Researcher: Which surface of the target does the binder cover? The target is a DUF4390 domain-containing protein from an Acidobacteriota bacterium, and the binder is a 70-residue miniprotein.
Target sequence: MRSALVVLWLLAFAAGPAAEEPRIEALHISFEGDRVLAAFSLQDAFDHRLASRLDSGLPTSILYRLELHHDRKRWYDRQLQENTLEAVAVYDAVARTYTVHVKLDGKLIESRTLRARDEVEAAMTRIGPLPVFSLERVREPGRLLVKVRAELGSRTLLSFIPVTVATDWADSNKIRSQSGG
Starting binder: MEFTKEELKEYLKKLFLSSSSDEEVGQAKYNFYSSRLKDSLKEDGLSYTFLYNGKEYTFYKKGDKYYLKQ

Predicted starting complex, target first:
Amino acid sequence: MRSALVVLWLLAFAAGPAAEEPRIEALHISFEGDRVLAAFSLQDAFDHRLASRLDSGLPTSILYRLELHHDRKRWYDRQLQENTLEAVAVYDAVARTYTVHVKLDGKLIESRTLRARDEVEAAMTRIGPLPVFSLERVREPGRLLVKVRAELGSRTLLSFIPVTVATDWADSNKIRSQSGG
Amino acid sequence: MEFTKEELKEYLKKLFLSSSSDEEVGQAKYNFYSSRLKDSLKEDGLSYTFLYNGKEYTFYKKGDKYYLKQ
């Protein structure tokens, strides 16, 4: 009985202080011409497991799903567009540096080399402002918002069950287009 | 192109502030790119490449000077 209680108590402590849930914060959008710029941060992304992967030299990626929505007053929101922003970090043992690539919809938009791991973490989690959508094909004026979700890869529950680690969807501020794109 | 640290700071201000019609947006871009560039140019042998308004920019440090790859 005491051994079972001690084990349960230790499991509760191990789970409790490990990390807060990863989340998107400070998601803000603005217009620039026909483009929607987004800026946001991902908090609590680098728990022990993700940090260890980065330190081991394995490619480490964070995938941001972005959706452009028309906010309708009397109807469900309508998804207009979607994009993916991917941040990938790789350790280069020859140069003894990290390389971080950022791709938007598969297109490389940023590449940088860094020495410090905390700089790599920041590079992968502090995003924008970056142009993430074009309003060229948006015909109707109206309120727009962007929704963002981060996918942090998978982990194994009980050594064999794959589980995707991801944030909840976050909503941006709403901005009104004056005319369709 | 070769810069001192202060010349690079002024170049980046011109790049982001003059290309933005909204001052607040321009300032946010400057803050974002300059912060990332600062981390990537702490040492020789590091670089920062980004795509901005259809043009690719690559910055690196050598000694006390900073360079934009032509």
């Amino acid at each position: 009985m005491r051994s079972a209680l001690v084990v349960l108590w230790l499991l509760a402590f191990a789970a409790g202080p490990a990390a807060e849930e990863p989340r998107i914060e400070a998601l803000h959008i603005s217009f620039e011409g026909d483009r929607v710029l987004a800026a946001f941060s991902l908090q609590d992304a680098f728990d022990h497991r993700l940090a260890s992967r980065l330190d081991s030299g394995l490619p480490t990626s964070i995938l941001y799903r972005l959706e452009l929505h028309h906010d309708r007053k009397r109807w469900y929101d309508r998804q207009l567009q979607e994009n993916t922003l991917e941040a990938v970090a790789v350790y280069d043992a020859v140069a003894r540096t990290y390389t971080v690539h950022v791709k938007l919809d598969g297109k490389l938009i940023e590449s940088r080399t860094l020495r410090a791991r905390d700089e790599v973490e920041a590079a992968m989690t502090r995003i924008g402002p970056l142009p993430v959508f074009s309003l060229e094909r948006v015909r109707e004026p109206g309120r727009l918002l962007v929704k963002v979700r981060a996918e942090l890869g998978s982990r194994t529950l009980l050594s064999f069950i794959p589980v995707t680690v991801a944030t909840d969807w976050a909503d941006s501020n709403k901005i009104r287009s004056q005319s369709g794109g | 192109m070769e810069f001192t640290k202060e010349e690079l700071k002024e170049y980046l201000k011109k790049l982001f502030l003059s290309s933005s019609s909204d001052e607040e947006v321009g300032q946010a871009k400057y803050n974002f790119y300059s912060s990332r560039l600062k981390d990537s140019l702490k040492e020789d042998g590091l670089s920062y490449t980004f795509l901005y308004n259809g043009k690719e920019y690559t910055f690196y440090k050598k000694g006390d000077k900073y360079y934009l790859k032509q």

Modeller: It covers a patch built mostly from strands, with a helix and some loops beside it. The binder's strand 2 pairs backbone to backbone with the target strand around I109, S111 and T113. Its helix 2 lies over charged target residues, E110, R112 and E119, and reaches a greasy loop, I127 to L130. Everything here, structures and outcomes alike, is computed; no experiment has tested any of it.

Researcher: The first candidate is A28->I. Binder A28, on helix 2, packs against the target's P129. If A28->I were adopted, would it be worth keeping for binding?

Modeller: No, predicted binding declines sharply, so the start remains the current lead. I28 has no lasting contact with the target, and binder F32 and R36 each lose some of theirs. The likely reason is size: isoleucine is much bulkier than alanine.

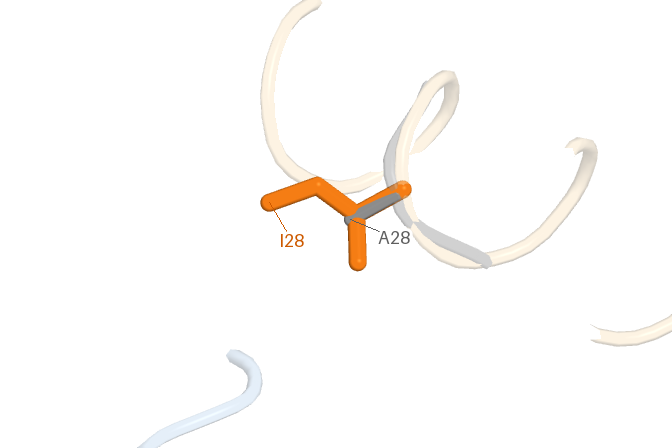
Close-up of A28->I, old side chain gray and new one orange, with the old binder laid onto the new pose and no target residue near enough to be drawn. Each close-up shows one of several predicted models, with close polar atoms joined by dashes; the text counts only contacts that most of the models share.

Researcher: Next is D39->N. Binder D39, also on helix 2, forms a salt bridge with the target's R112 and packs on E119, whose like charge is close by. Would this mutation make the binder better?

Modeller: Probably not; it looks far worse in the predictions, and the lead stands. N39 only grazes R112, L114 and E119. Asparagine carries no charge, so the salt bridge goes, which probably costs more than easing the repulsion from E119 returns.

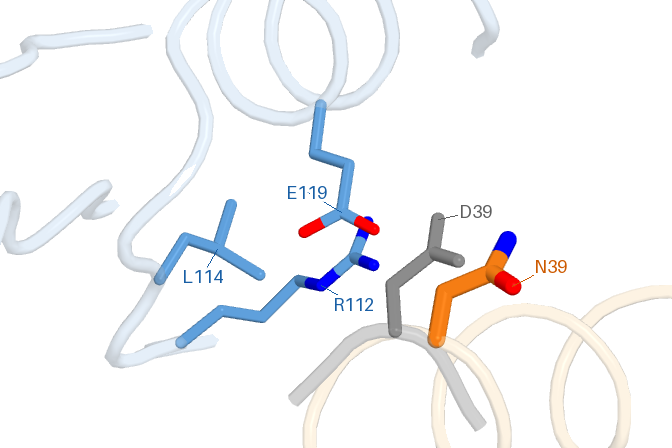
Close-up of D39->N beside the target's R112, L114 and E119.

Researcher: Now T49->R, on strand 2. T49 pairs backbone to backbone with the target's S111 and packs on it. In what direction, if any, would this move binding?

Modeller: Upward, by a plain margin in the model, so T49->R is carried forward. Yet R49 shows the same pairing and packing as T49, so the contacts don't explain the gain.

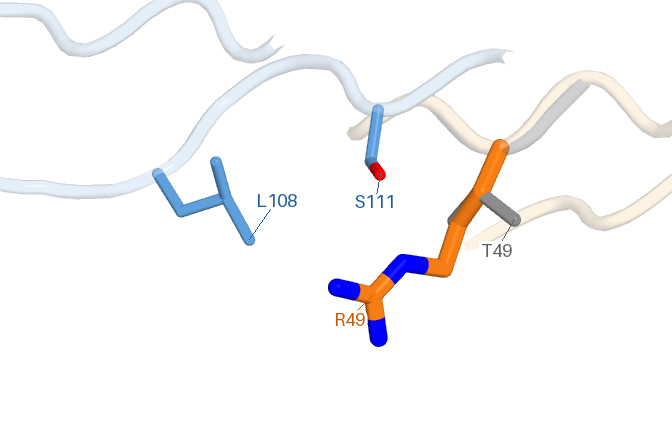
Close-up of T49->R near the target's L108 and S111.

Researcher: On that new lead, take L46->F + F50->I, both on strand 2. L46 packs on the target's T113, and F50 on E110. Does the pair make this a better binder?

Modeller: Yes, a plainly better one by prediction, and both mutations join the current lead. F46 now packs on T97, T113, L114 and R115, while I50 stays on E110. Phenylalanine's larger surface may account for the wider contact, but the two changes came together, so neither can be credited alone.

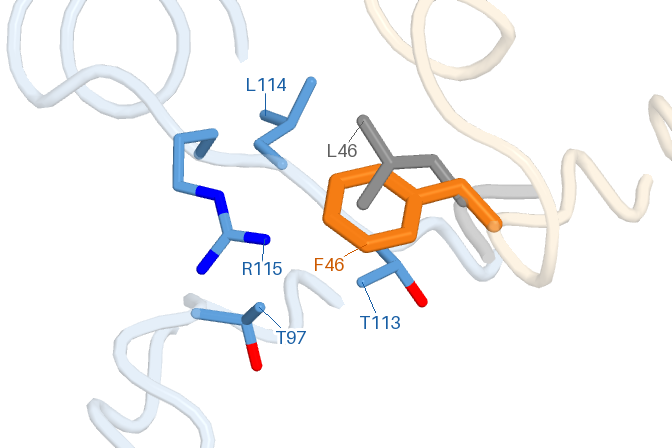
Close-up of L46->F, from the candidate that also carries F50->I, with the target's T97, T113, L114 and R115.

Researcher: What about R36->I + D39->E? R36, mid-helix, is busy: a salt bridge with the target's E110, packing on E110, R112 and A123, and side-chain hydrogen bonds to the backbone of A123 and R126. Its own backbone also bonds to R112. D39 packs on E119. How does the pair alter recognition?

Modeller: Recognition worsens greatly in the model, and the lead is unchanged. The binder sits differently, with I36 on L108 and E39 on K107. Isoleucine can neither pair with E110 nor hydrogen-bond through its side chain, a likely cause, though the share owed to D39->E is unknown.

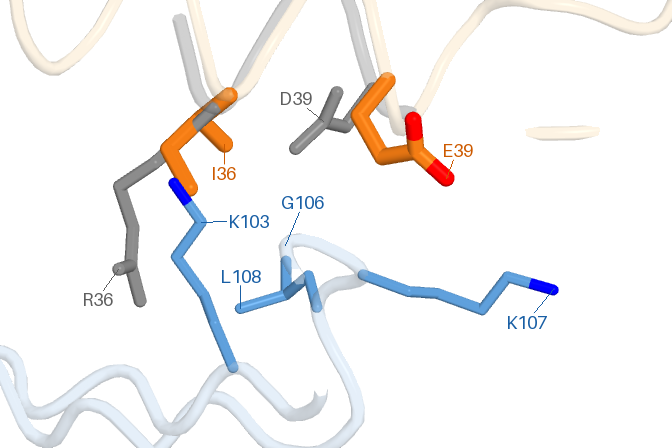
Close-up of R36->I + D39->E, the old binder laid onto the new pose, with the target's K103, G106, K107 and L108.

Researcher: Then S40->W. S40, further along helix 2, hydrogen-bonds to the target's R112. Does the binder attach better after this mutation?

Modeller: No, it is expected to attach much less well, so S40 stays. The model finds no placement it can trust, which leaves no new contacts to read. Tryptophan is far larger than serine, and crowding is a reasonable guess.

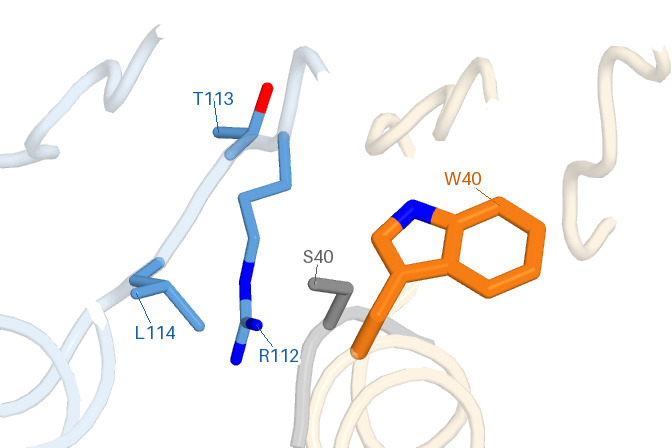
Close-up of S40->W, laid onto the earlier design's pose, with the target's R112, T113 and L114.

Researcher: Try a smaller change there, with a second one on strand 2: S40->N + Y48->Q. Y48 hydrogen-bonds to the target's E110 and packs on E110 and R112. Would this candidate be worth keeping?

Modeller: No, predicted binding falls a long way, and the lead holds. N40 keeps the bond to R112, packs on it and adds a side-chain bond to the backbone of T113. Q48 keeps its hydrogen bond to E110 but packs only on R112. The loss of tyrosine's aromatic ring may matter, though the pair can't be separated.

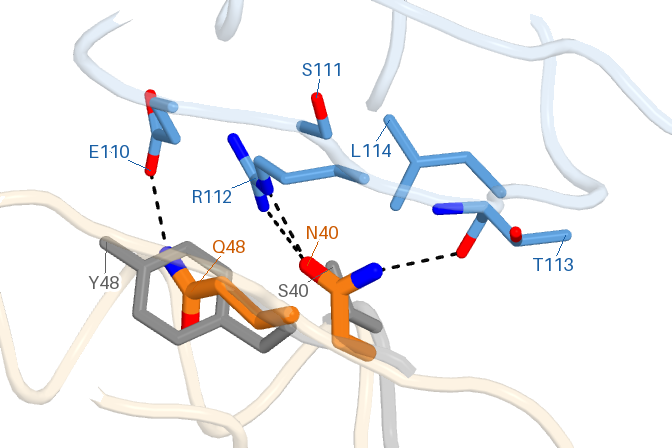
Close-up of S40->N + Y48->Q around the target's E110, S111, R112, T113 and L114.

Researcher: Back to R36, this time keeping the positive charge: R36->K, in place of all those contacts with E110, R112, A123 and R126. Would it make the binder better?

Modeller: Probably not; it looks far worse, and R36 stays. K36 forms a salt bridge with the target's E86 instead, and the contacts of S40 with R112 and Y48 with E110 weaken or vanish. Charge alone seems insufficient here; lysine has fewer hydrogen-bonding groups than arginine.

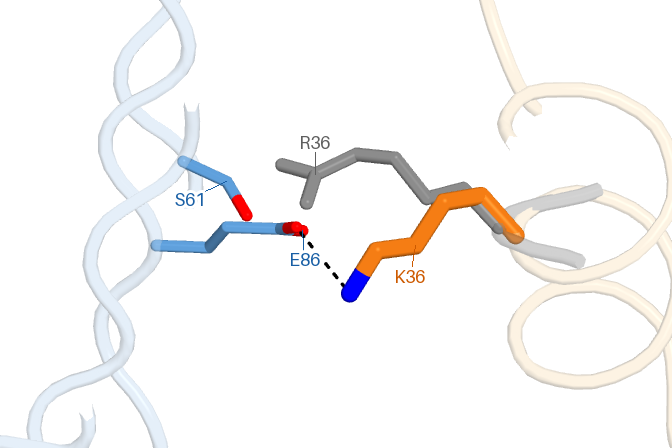
Close-up of R36->K, the old binder laid onto the new pose, with the target's S61 and E86.

Researcher: Y48->R alone, then. Y48 bonds to E110 and packs on E110 and R112. Which way does binding move?

Modeller: Downward, and far, by prediction; Y48 is retained. R48 gains a salt bridge with E110 and still packs on R112, but it brings a like charge close to R112. That repulsion, together with the lost aromatic ring, plausibly outweighs the new salt bridge.

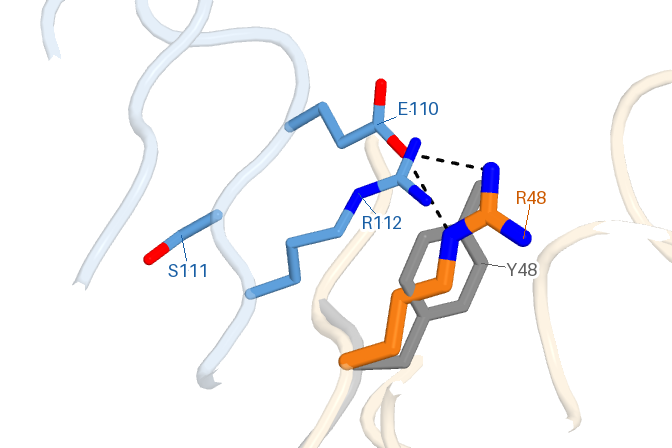
Close-up of Y48->R with the target's E110, S111 and R112.

Researcher: Consider F32->S + R36->M. F32, on helix 2, packs on the target's I127, G128, P129 and L130; R36 has the network already described. Is the result a better binder?

Modeller: No, a much worse one in the model, and the lead is kept. Neither new residue has a reliable position. Serine gives up a large greasy surface and methionine a charge, so both losses could contribute, in unknown proportion.

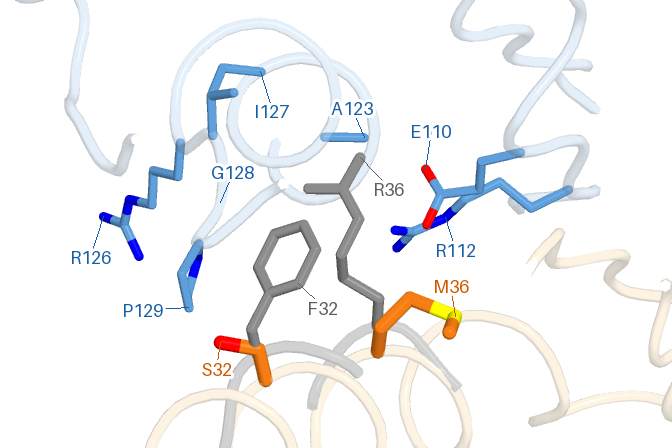
Close-up of F32->S + R36->M, laid onto the earlier design's pose, with the target's E110, R112, A123, R126, I127, G128 and P129.

Researcher: K29->V comes next. K29, on helix 2, forms a salt bridge with the target's E32 and packs on L37 and P129. How does recognition change?

Modeller: It worsens severely, according to the predictions, so K29 remains. The modelled pose is too uncertain to show what V29 touches. Valine has no charge to offer E32, which is the likeliest problem.

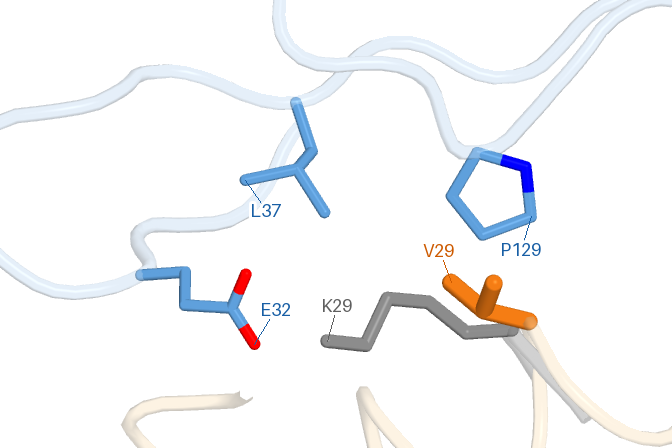
Close-up of K29->V, laid onto the earlier design's pose, with the target's E32, L37 and P129.

Researcher: And F32->Y, a gentler change at the residue packed on I127 to L130? Does the binder attach better than before?

Modeller: No, about as before, by prediction, so the lead keeps F32. Y32 packs on the same four residues and adds a side-chain hydrogen bond to the backbone of G128, while R36 loses its packing on E110. Keeping the aromatic ring probably preserves most of what matters.

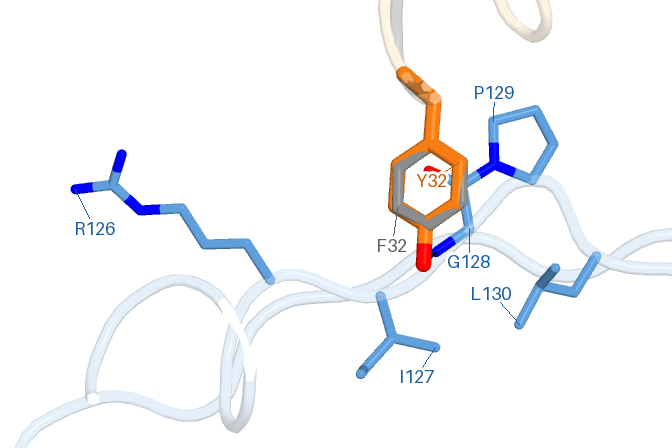
Close-up of F32->Y with the target's R126, I127, G128, P129 and L130.

Researcher: Now V25->S + K42->L. V25, on helix 2, lightly brushes the target's S30, F31, E32 and L37. K42, in a loop, has a salt bridge with E119. Worth keeping?

Modeller: No, predicted binding drops heavily, and neither mutation is kept. Neither new side chain is placed with confidence. The pair swaps a greasy residue for a polar one and removes a charge facing E119; either could be to blame.

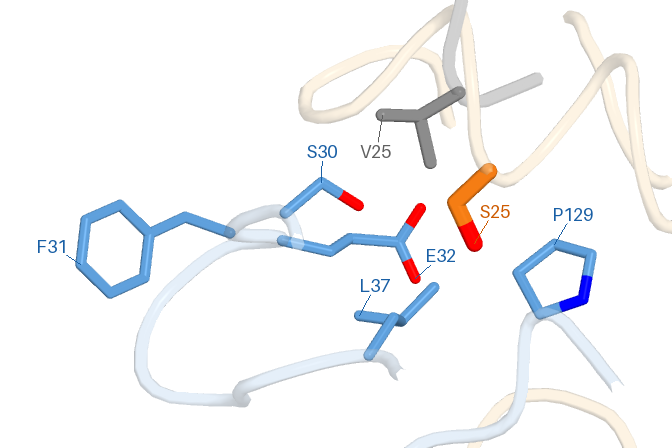
Close-up of V25->S, from the candidate that also carries K42->L, laid onto the earlier design's pose, with the target's S30, F31, E32, L37 and P129.

Researcher: R36->Q + D39->N makes both helix positions neutral but polar. R36 holds E110, R112, A123 and R126; D39 packs on E119. Would that be better?

Modeller: Probably not; it looks far worse, and the lead stands. The binder shifts to another pose, where Q36 hydrogen-bonds to the target's K103 and N39 holds nothing steadily. Losing both charges is a likely reason, though the pair doesn't say which counts more.

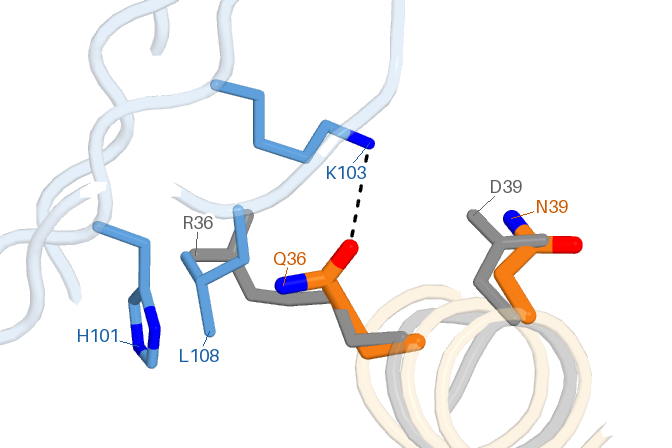
Close-up of R36->Q + D39->N, the old binder laid onto the new pose, with the target's H101, K103 and L108.

Researcher: E43->D + F46->L shortens one side chain and restores the original leucine. E43, in a loop, packs on the target's R115 and forms a salt bridge with it; F46 packs on T97, T113, L114 and R115. Which direction?

Modeller: None to speak of; predicted binding stays put, and the lead is not replaced. D43 keeps the salt bridge, and L46 still packs on T113 and R115. Two hydrogen bonds to T113 also appear, from S40 and S47, which may offset the lost packing.

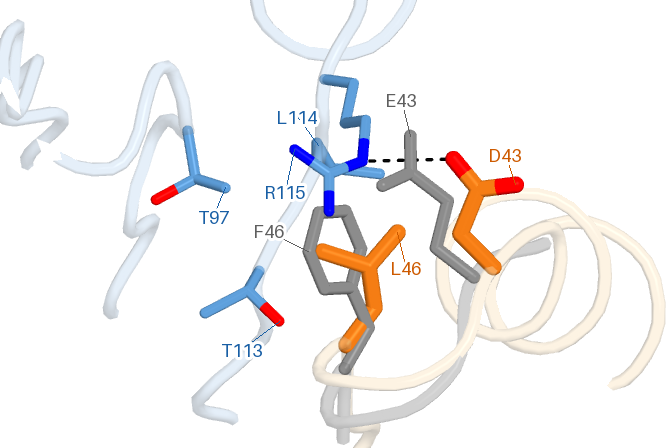
Close-up of E43->D + F46->L with the target's T97, T113, L114 and R115.

Researcher: Last pair: S47->Q + R49->T, the second restoring the original threonine. Both residues pair backbone to backbone with the target, S47 with T113 and R49 with S111. A better binder?

Modeller: No, the model sees no real difference, so the lead keeps S47 and R49. Both backbone pairings survive, as expected when the side chains aren't making them. It also casts some doubt on how much R49 contributes, though S47->Q could be masking a loss.

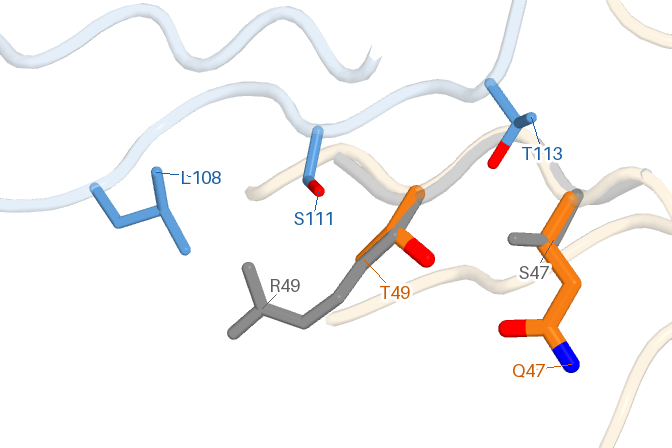
Close-up of S47->Q + R49->T with the target's L108, S111 and T113.

Researcher: So which design finishes best?

Modeller: The one carrying T49->R, L46->F and F50->I, predicted to be plainly better than the start.
Final binder: MEFTKEELKEYLKKLFLSSSSDEEVGQAKYNFYSSRLKDSLKEDGFSYRILYNGKEYTFYKKGDKYYLKQ

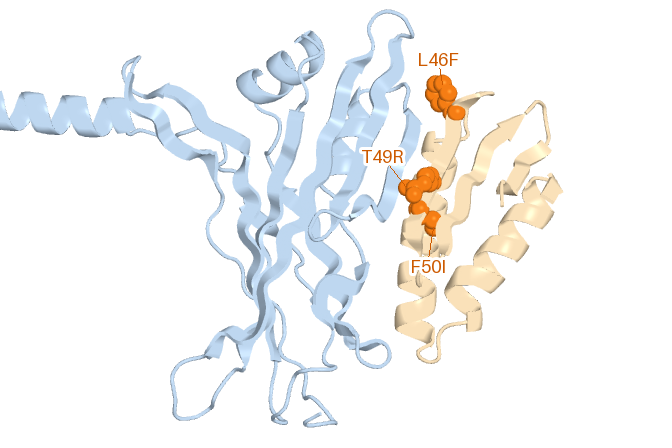
The whole final complex, target pale blue and binder pale orange, with the side chains that differ from the start as orange spheres.

Researcher: What does this target want from a binder, then?

Modeller: On helix 2, the predictions favor arginine at 36, facing E110 and R112; even lysine fails there. They favor a positive charge at 29 for E32, a negative one at 39 near R112, and an aromatic at 32 against I127 to L130, where phenylalanine and tyrosine do equally well. Positions 28 and 40 should stay small: isoleucine and tryptophan fail there, while asparagine at 40 was tried only alongside Y48->Q.

On strand 2, keep the backbone pairing with I109, S111 and T113, and tyrosine at 48 over E110 and R112. A greasy residue suits 46, but whether phenylalanine beats leucine is unsettled, as is the value of arginine at 49. In the loop, an acid at 43 suits R115. V25 and K42 are best left alone, since changing them together goes badly and nothing shows which one matters.

Above all, avoid stripping charge from the helix, crowding its small positions, or placing a positive charge at 48 beside R112.